Student: The target is a bacterial DUF4258 domain-containing protein, with this sequence: MVELKLAAKKYYWTKHALEKIRYYNLPQSRVKRVFRHPQRVETGVAENTLAAMQAAGSRGHPYEIWIMYQIKKEVVKIISAWRYPGKTKPGDRVPVPDEILEELGIGSSNY

The starting minibinder is: QSEEERKIYKEAWKKFLEFLKKKGVSINHPEIKLYFQEFLVSPKLSKEKRRKYIEAILKLLNQ

Predicted structure:
Amino acid sequence: MVELKLAAKKYYWTKHALEKIRYYNLPQSRVKRVFRHPQRVETGVAENTLAAMQAAGSRGHPYEIWIMYQIKKEVVKIISAWRYPGKTKPGDRVPVPDEILEELGIGSSNY
Amino acid sequence: QSEEERKIYKEAWKKFLEFLKKKGVSINHPEIKLYFQEFLVSPKLSKEKRRKYIEAILKLLNQ
Repeated sequence: MVELKLAAKKYYWTKHALEKIRYYNLPQSRVKRVFRHPQRVETGVAENTLAAMQAAGSRGHPYEIWIMYQIKKEVVKIISAWRYPGKTKPGDRVPVPDEILEELGIGSSNY
Repeated sequence: QSEEERKIYKEAWKKFLEFLKKKGVSINHPEIKLYFQEFLVSPKLSKEKRRKYIEAILKLLNQ
């Protein structure tokens, strides 16, 4: 039986991710919650990444909390996180802010 | 929306359940979505199938 402690044991936060969670006022615990209980998971915009989301805000002021990450063995590498001011539907592109795309070196052909 | 989509959903559920069986993990595990995410990054899923598998399995897990 695979133990929960192995699957959830280690998070690695890139420098970029730490800067974004500060900028967006997203505590690490909030990012971890999106990872553990996503409402949506999508293929990420960078190679070998996933993106996950939870809806937040209110009916009149909805927003989404997004994370981009990799899972390698027992490590979850958090690459970025942001708030998106709106609602996306399943199948829509992951709404990565242009600034984050530039900072990660992701070209428009990936997006 | 069609029989083809229904086949893909059944295939996704079958393969996910096989993955869990090999890991010794119950579908009712309280952290089941962690194992779901590990399944998605396993090799041999095409980009198109991965997307359909995500839809199918999240519907299963979010009930």

Tutor: Every structure and effect we discuss is a computational prediction, not a measurement.

Student: The first round makes the binder swaps Q37M and E38W in helix 2. What do the old residues touch, and what happens?

Tutor: The starting design has no reliable placement on the target, so its contacts are unknown. Predicted affinity is lower with this pair, and the placement stays uncertain. The start remains the parent, the best design so far.

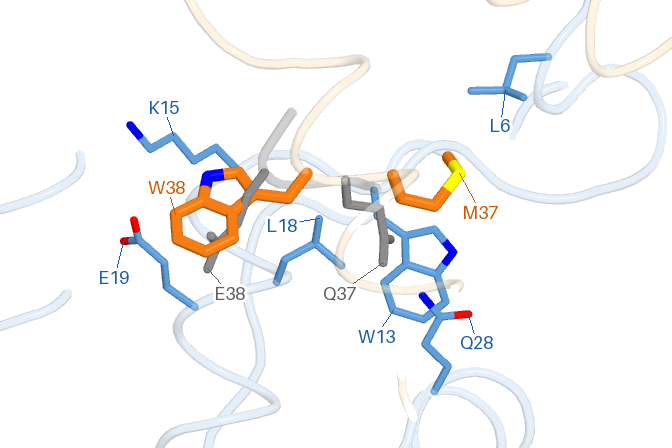
Q37M and E38W near target W13, K15 and L18, with the old binder overlaid on the new pose, old side chains gray, new ones orange and target residues blue. In every panel, a dashed line is a polar contact in that particular model; the text follows the consensus of the predictions, so the two can differ.

Student: What about E31A in a loop, with R50D in helix 3?

Tutor: That is a poorer predicted binder, again without a trustworthy pose.

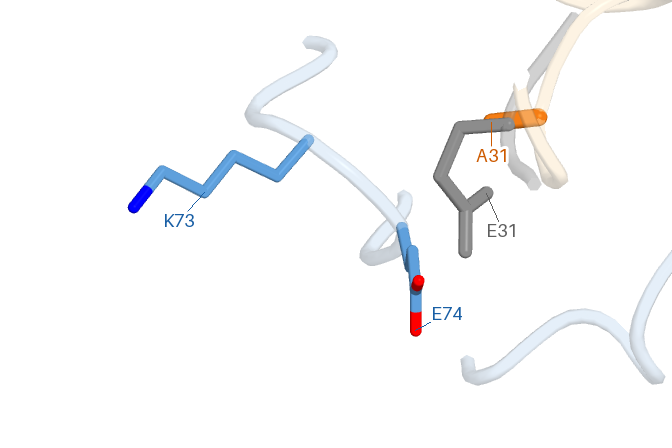
E31A near target K73 and E74, with the old binder overlaid on the new pose.

Student: And R50E with R51K, both in helix 3?

Tutor: The modelled interaction gets weaker. Neither swap can be singled out, and no dependable contacts explain it.

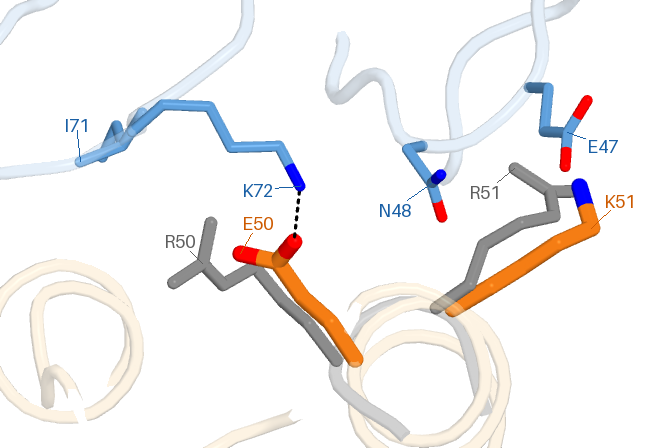
R50E and R51K near target E47, N48, I71 and K72, with the old binder overlaid on the new pose.

Student: Y35R trades an aromatic ring in helix 2 for a positive charge.

Tutor: Predicted affinity is about the same and the binder is still unplaced, so the parent keeps Y35.

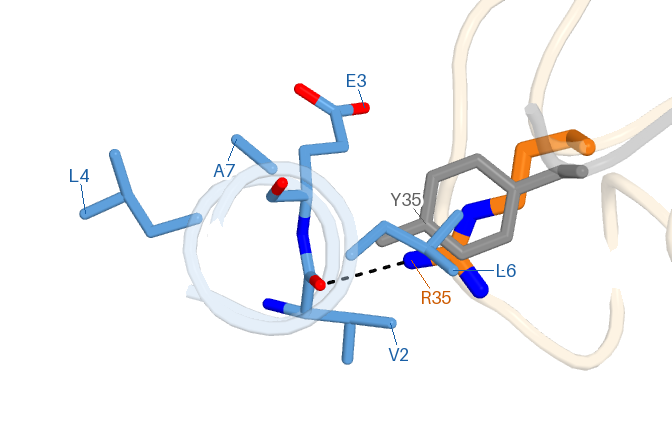
Y35R near target L4, L6 and A7.

Student: How do E31D and Q37I fare together?

Tutor: They are expected to hurt, and the pose remains unresolved.

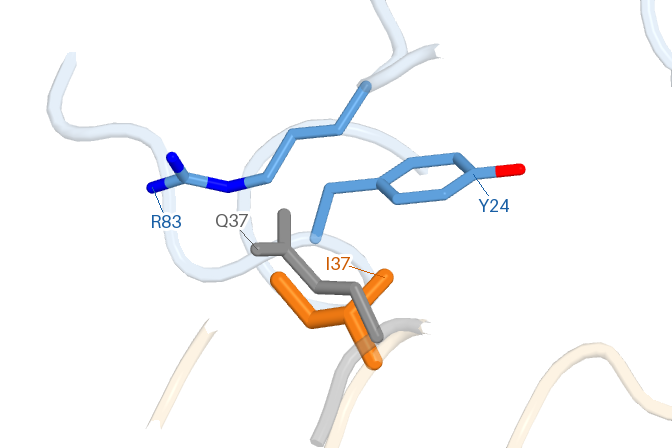
Q37I near target Y24 and R83, with the old binder overlaid on the new pose.

Student: And Q37R alone?

Tutor: Predicted affinity is lower. This isolates position 37 and suggests glutamine suits it better than arginine, though no settled pose shows why.

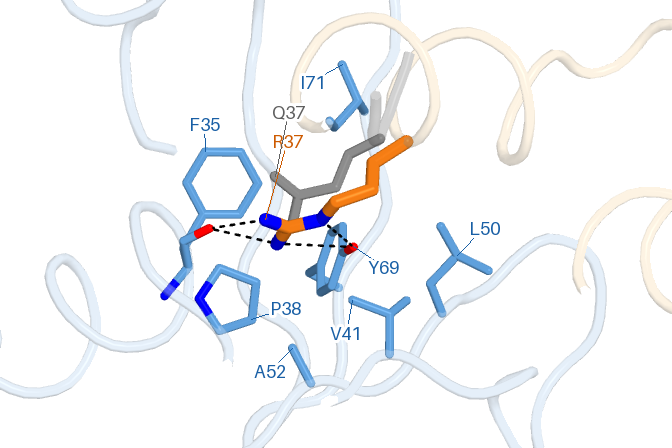
Q37R near target F35, V41 and Y69.

Student: H29L puts a hydrophobic side chain in the loop before helix 2.

Tutor: It makes a poorer predicted binder, with a placement too uncertain to interpret.

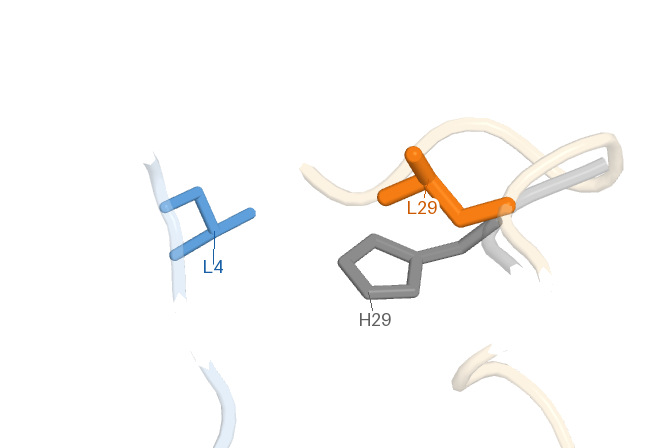
H29L near target L4, with the old binder overlaid on the new pose.

Student: Next is L58F in helix 3, where the leucine's contacts are likewise unknown.

Tutor: Predicted affinity is far higher, and the binder now has a defined pose. F58 lies against target P38, Q39, R40 and V41, where a loop runs into a strand. Its broad, flat ring probably covers that stretch better than leucine can. This becomes the parent.

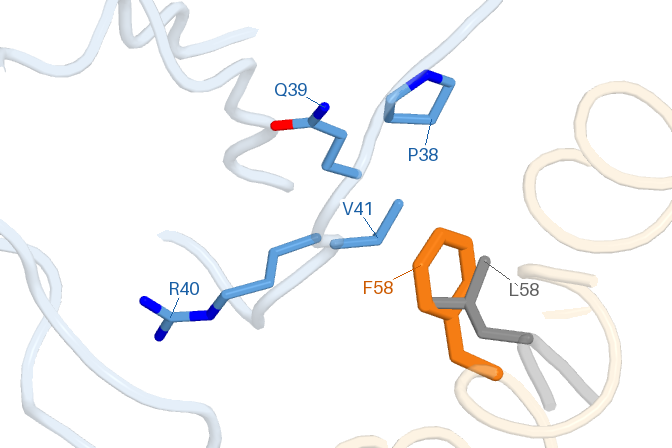
L58F beside target P38, Q39, R40 and V41.

Student: In that parent, loop residue N62 hydrogen bonds to the backbone of target Q39. What does N62H do?

Tutor: The modelled interaction gets weaker. Histidine finds no lasting contact, and binder K47 loses its hydrogen bond to the backbone of target G44. Asparagine's amide seems to have the geometry for this spot, so it stays.

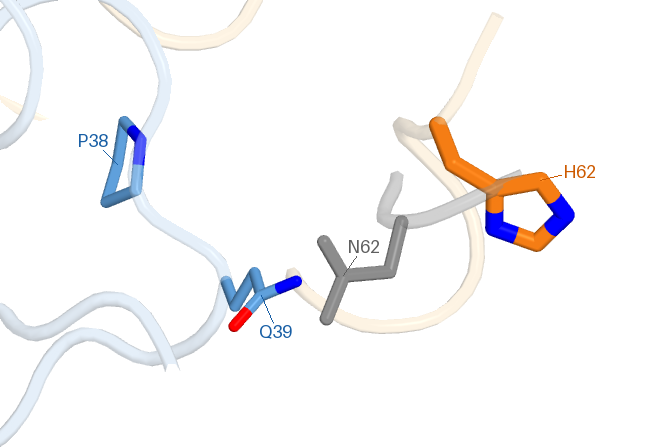
N62H beside target P38 and Q39.

Student: Binder I54, in helix 3, rests on target V41 and E42. What about I54G?

Tutor: It is expected to hurt badly, and the pose becomes uncertain again. Glycine removes the side chain that meets the target strand and may also loosen the helix.

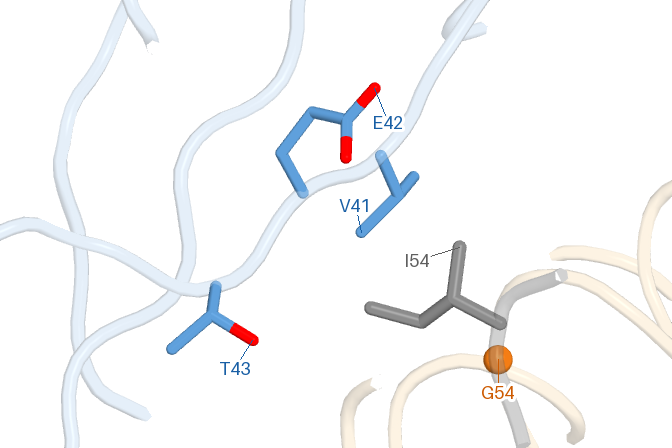
I54G beside target V41, E42 and T43.

Student: This round pairs L34E and E38F in helix 2. L34 touches target A7, F35 and R36, while E38 forms a salt bridge with target K9.

Tutor: The result is a better predicted binder, and both swaps carry forward. E34 keeps leucine's neighbours, adds target L6, and hydrogen bonds to the backbone of target A7 and A8. F38 gives up the salt bridge and nestles among target A7, A8, F35, I71, E74 and V76. Elsewhere, binder K23 and H29 gain hydrogen bonds to target K5 and binder E31 meets target L6, while binder V41 leaves target L50.

Plausibly the carboxylate satisfies exposed backbone NH groups while the ring fills a mostly hydrophobic patch, but this round cannot divide the credit.

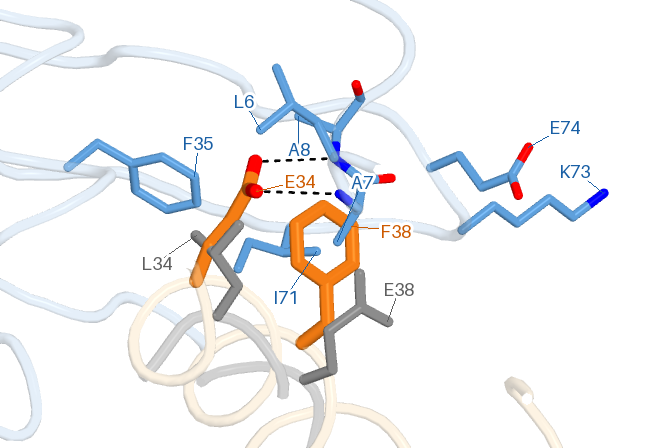
L34E and E38F among target L6, A7, A8, F35 and I71.

Student: With F38 sitting in that patch, what happens with F38A?

Tutor: Predicted affinity is far lower, and the binder no longer has a reliable placement. A methyl group presumably leaves most of the patch uncovered.

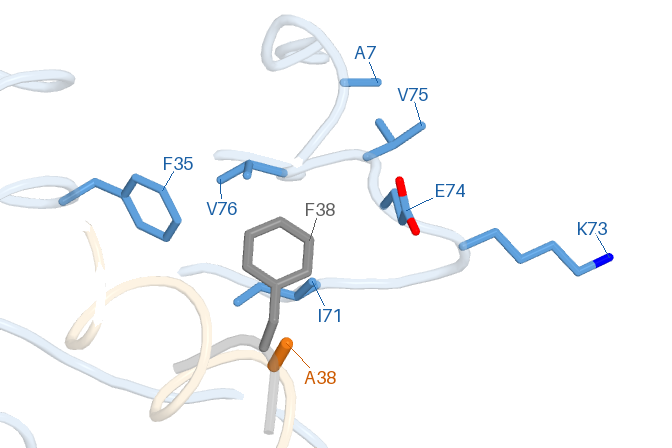
F38A near target A7, F35, I71 and V76.

Student: And F38E, which returns glutamate to the same spot while keeping E34?

Tutor: The modelled interaction gets much weaker. E38 sits near the negative charge of target E74. Binder H29, K33 and E34 also lose their contacts with target K5, H37 and L6, respectively. Lost hydrophobic packing is the likely cause, perhaps made worse by repulsion.

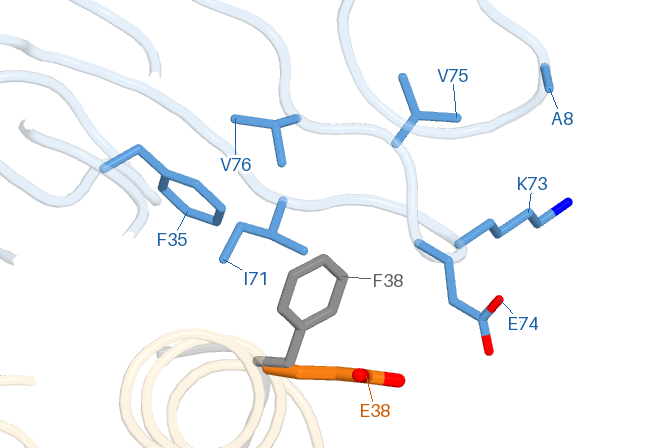
F38E near target F35, I71, E74 and V76.

Student: Binder R51, in helix 3, touches target T43. Does R51K matter?

Tutor: Predicted affinity is essentially unchanged. Lysine touches T43 too, so either long, positive side chain appears to serve. The parent keeps R51.

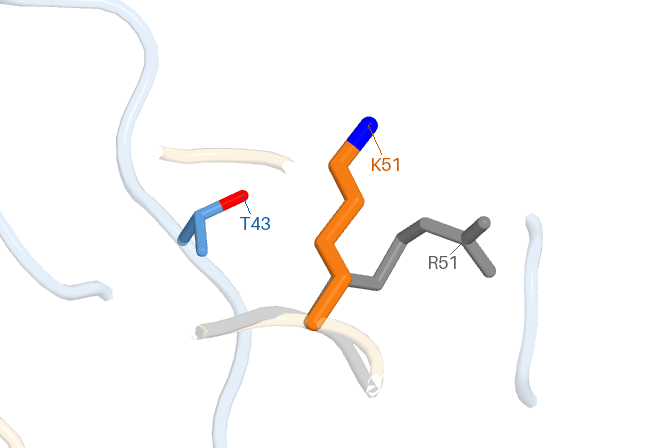
R51K beside target T43.

Student: Its neighbour R50 also leans on target T43. What about R50V?

Tutor: That is expected to help, and it joins the parent. Valine touches the same threonine, so the contacts don't explain the gain. One possibility is that a compact side chain gives up less freedom on binding than flexible arginine.

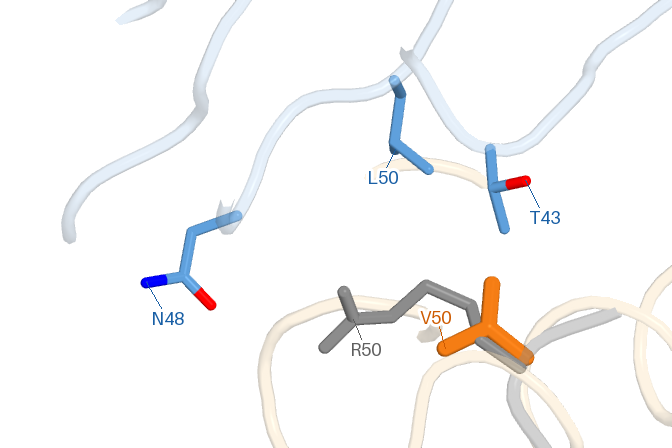
R50V near target T43, N48 and L50.

Student: Now F38E comes up on the V50 parent, where the ring still occupies the patch around target F35, I71 and V76.

Tutor: It is a poorer predicted binder, though the drop is less severe than before. This time E38 forms a salt bridge with target K9, and binder E34 gains one with target R36. However, binder E31 loses target L6 and H37, and binder K33 also loses H37. The new charge pairs apparently cannot replace the ring's packing.

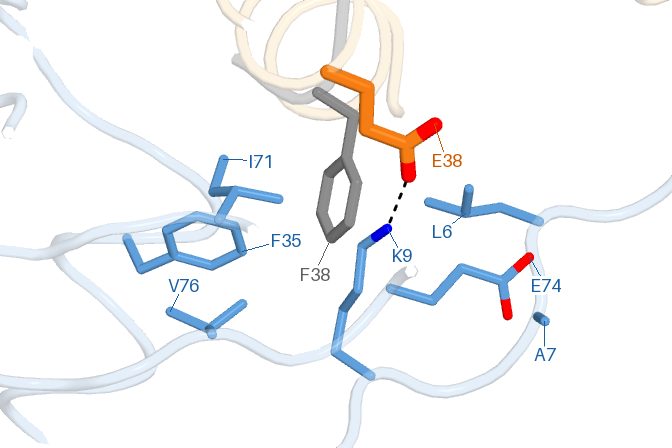
F38E near target K9, F35, I71 and E74.

Student: What about Y35L with R51F? Binder Y35 lies against target L6 and A7 and hydrogen bonds to the backbone of target K5. In this parent, R51 hydrogen bonds to target T43.

Tutor: Predicted affinity is much lower. Neither new residue holds a steady contact, the pose shifts, and binder E31 and K33 lose the same contacts as in the previous round. Both swaps remove a hydrogen-bonding group, which may be the cause, but their effects cannot be separated.

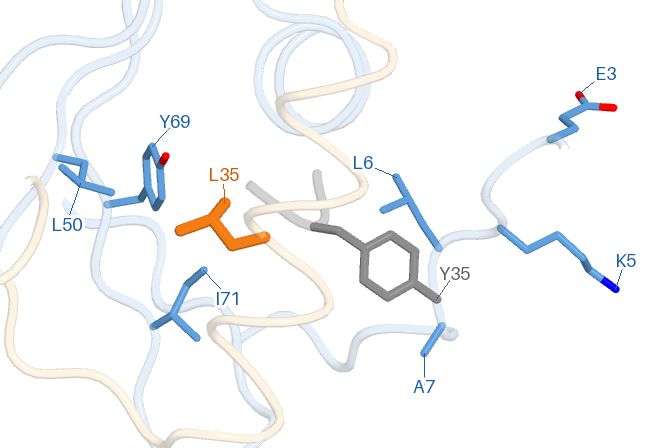
Y35L near target K5, L6 and A7.

Student: Binder V50 touches target T43. What does V50W do?

Tutor: The modelled interaction gets weaker, so valine stays. Tryptophan reaches target N48 and L50 as well as T43, and binder Q37 gains packing against target Y69, so lost contacts don't account for it. Since valine also outperforms arginine, bulk may be unwelcome here.

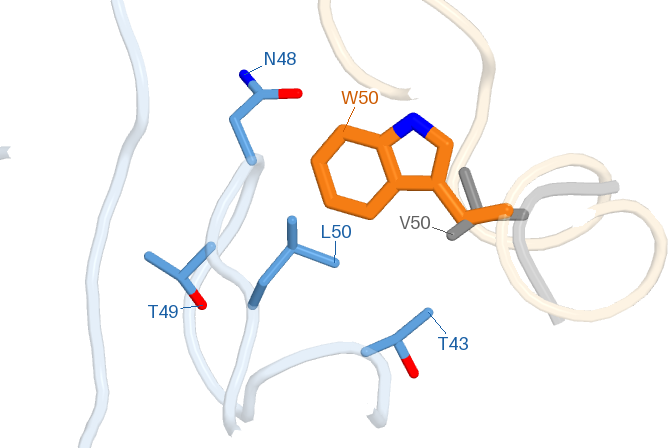
V50W near target T43, N48 and L50.

Student: Which design comes out best overall?

Tutor: The one carrying L34E, E38F, R50V and L58F, a far better predicted binder than the start, with a confidently modelled interface. Its sequence is: QSEEERKIYKEAWKKFLEFLKKKGVSINHPEIKEYFQFFLVSPKLSKEKVRKYIEAIFKLLNQ

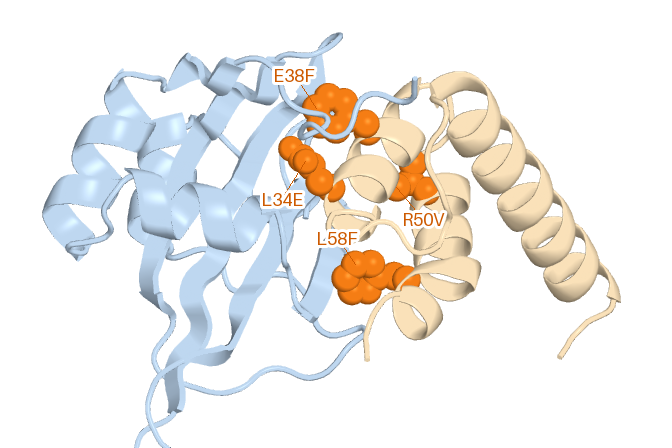
The final complex, with the target pale blue, the binder pale orange and the side chains changed from the start as orange spheres.

Student: So what does this target want from a binder?

Tutor: The predictions favor two aromatic anchors: binder F58 against the target stretch from P38 to V41, and binder F38 in the patch around target F35, I71 and V76. They also favor a hydrophobic side chain such as isoleucine at binder 54, over target V41 and E42, and compact valine at binder 50, beside target T43.

Around these, they favor polar groups that reach the target's backbone: binder E34 to A7 and A8, Y35 to K5, Q37 to F35, K47 to G44, and N62 to Q39. Of these, N62 has the most direct support, while E34 is never tested alone. Binder 51 accepts arginine or lysine.

The predictions argue against alanine or glutamate at binder 38, glycine at 54, histidine at 62, tryptophan at 50, and removing the hydrogen-bonding groups at 35 and 51 together.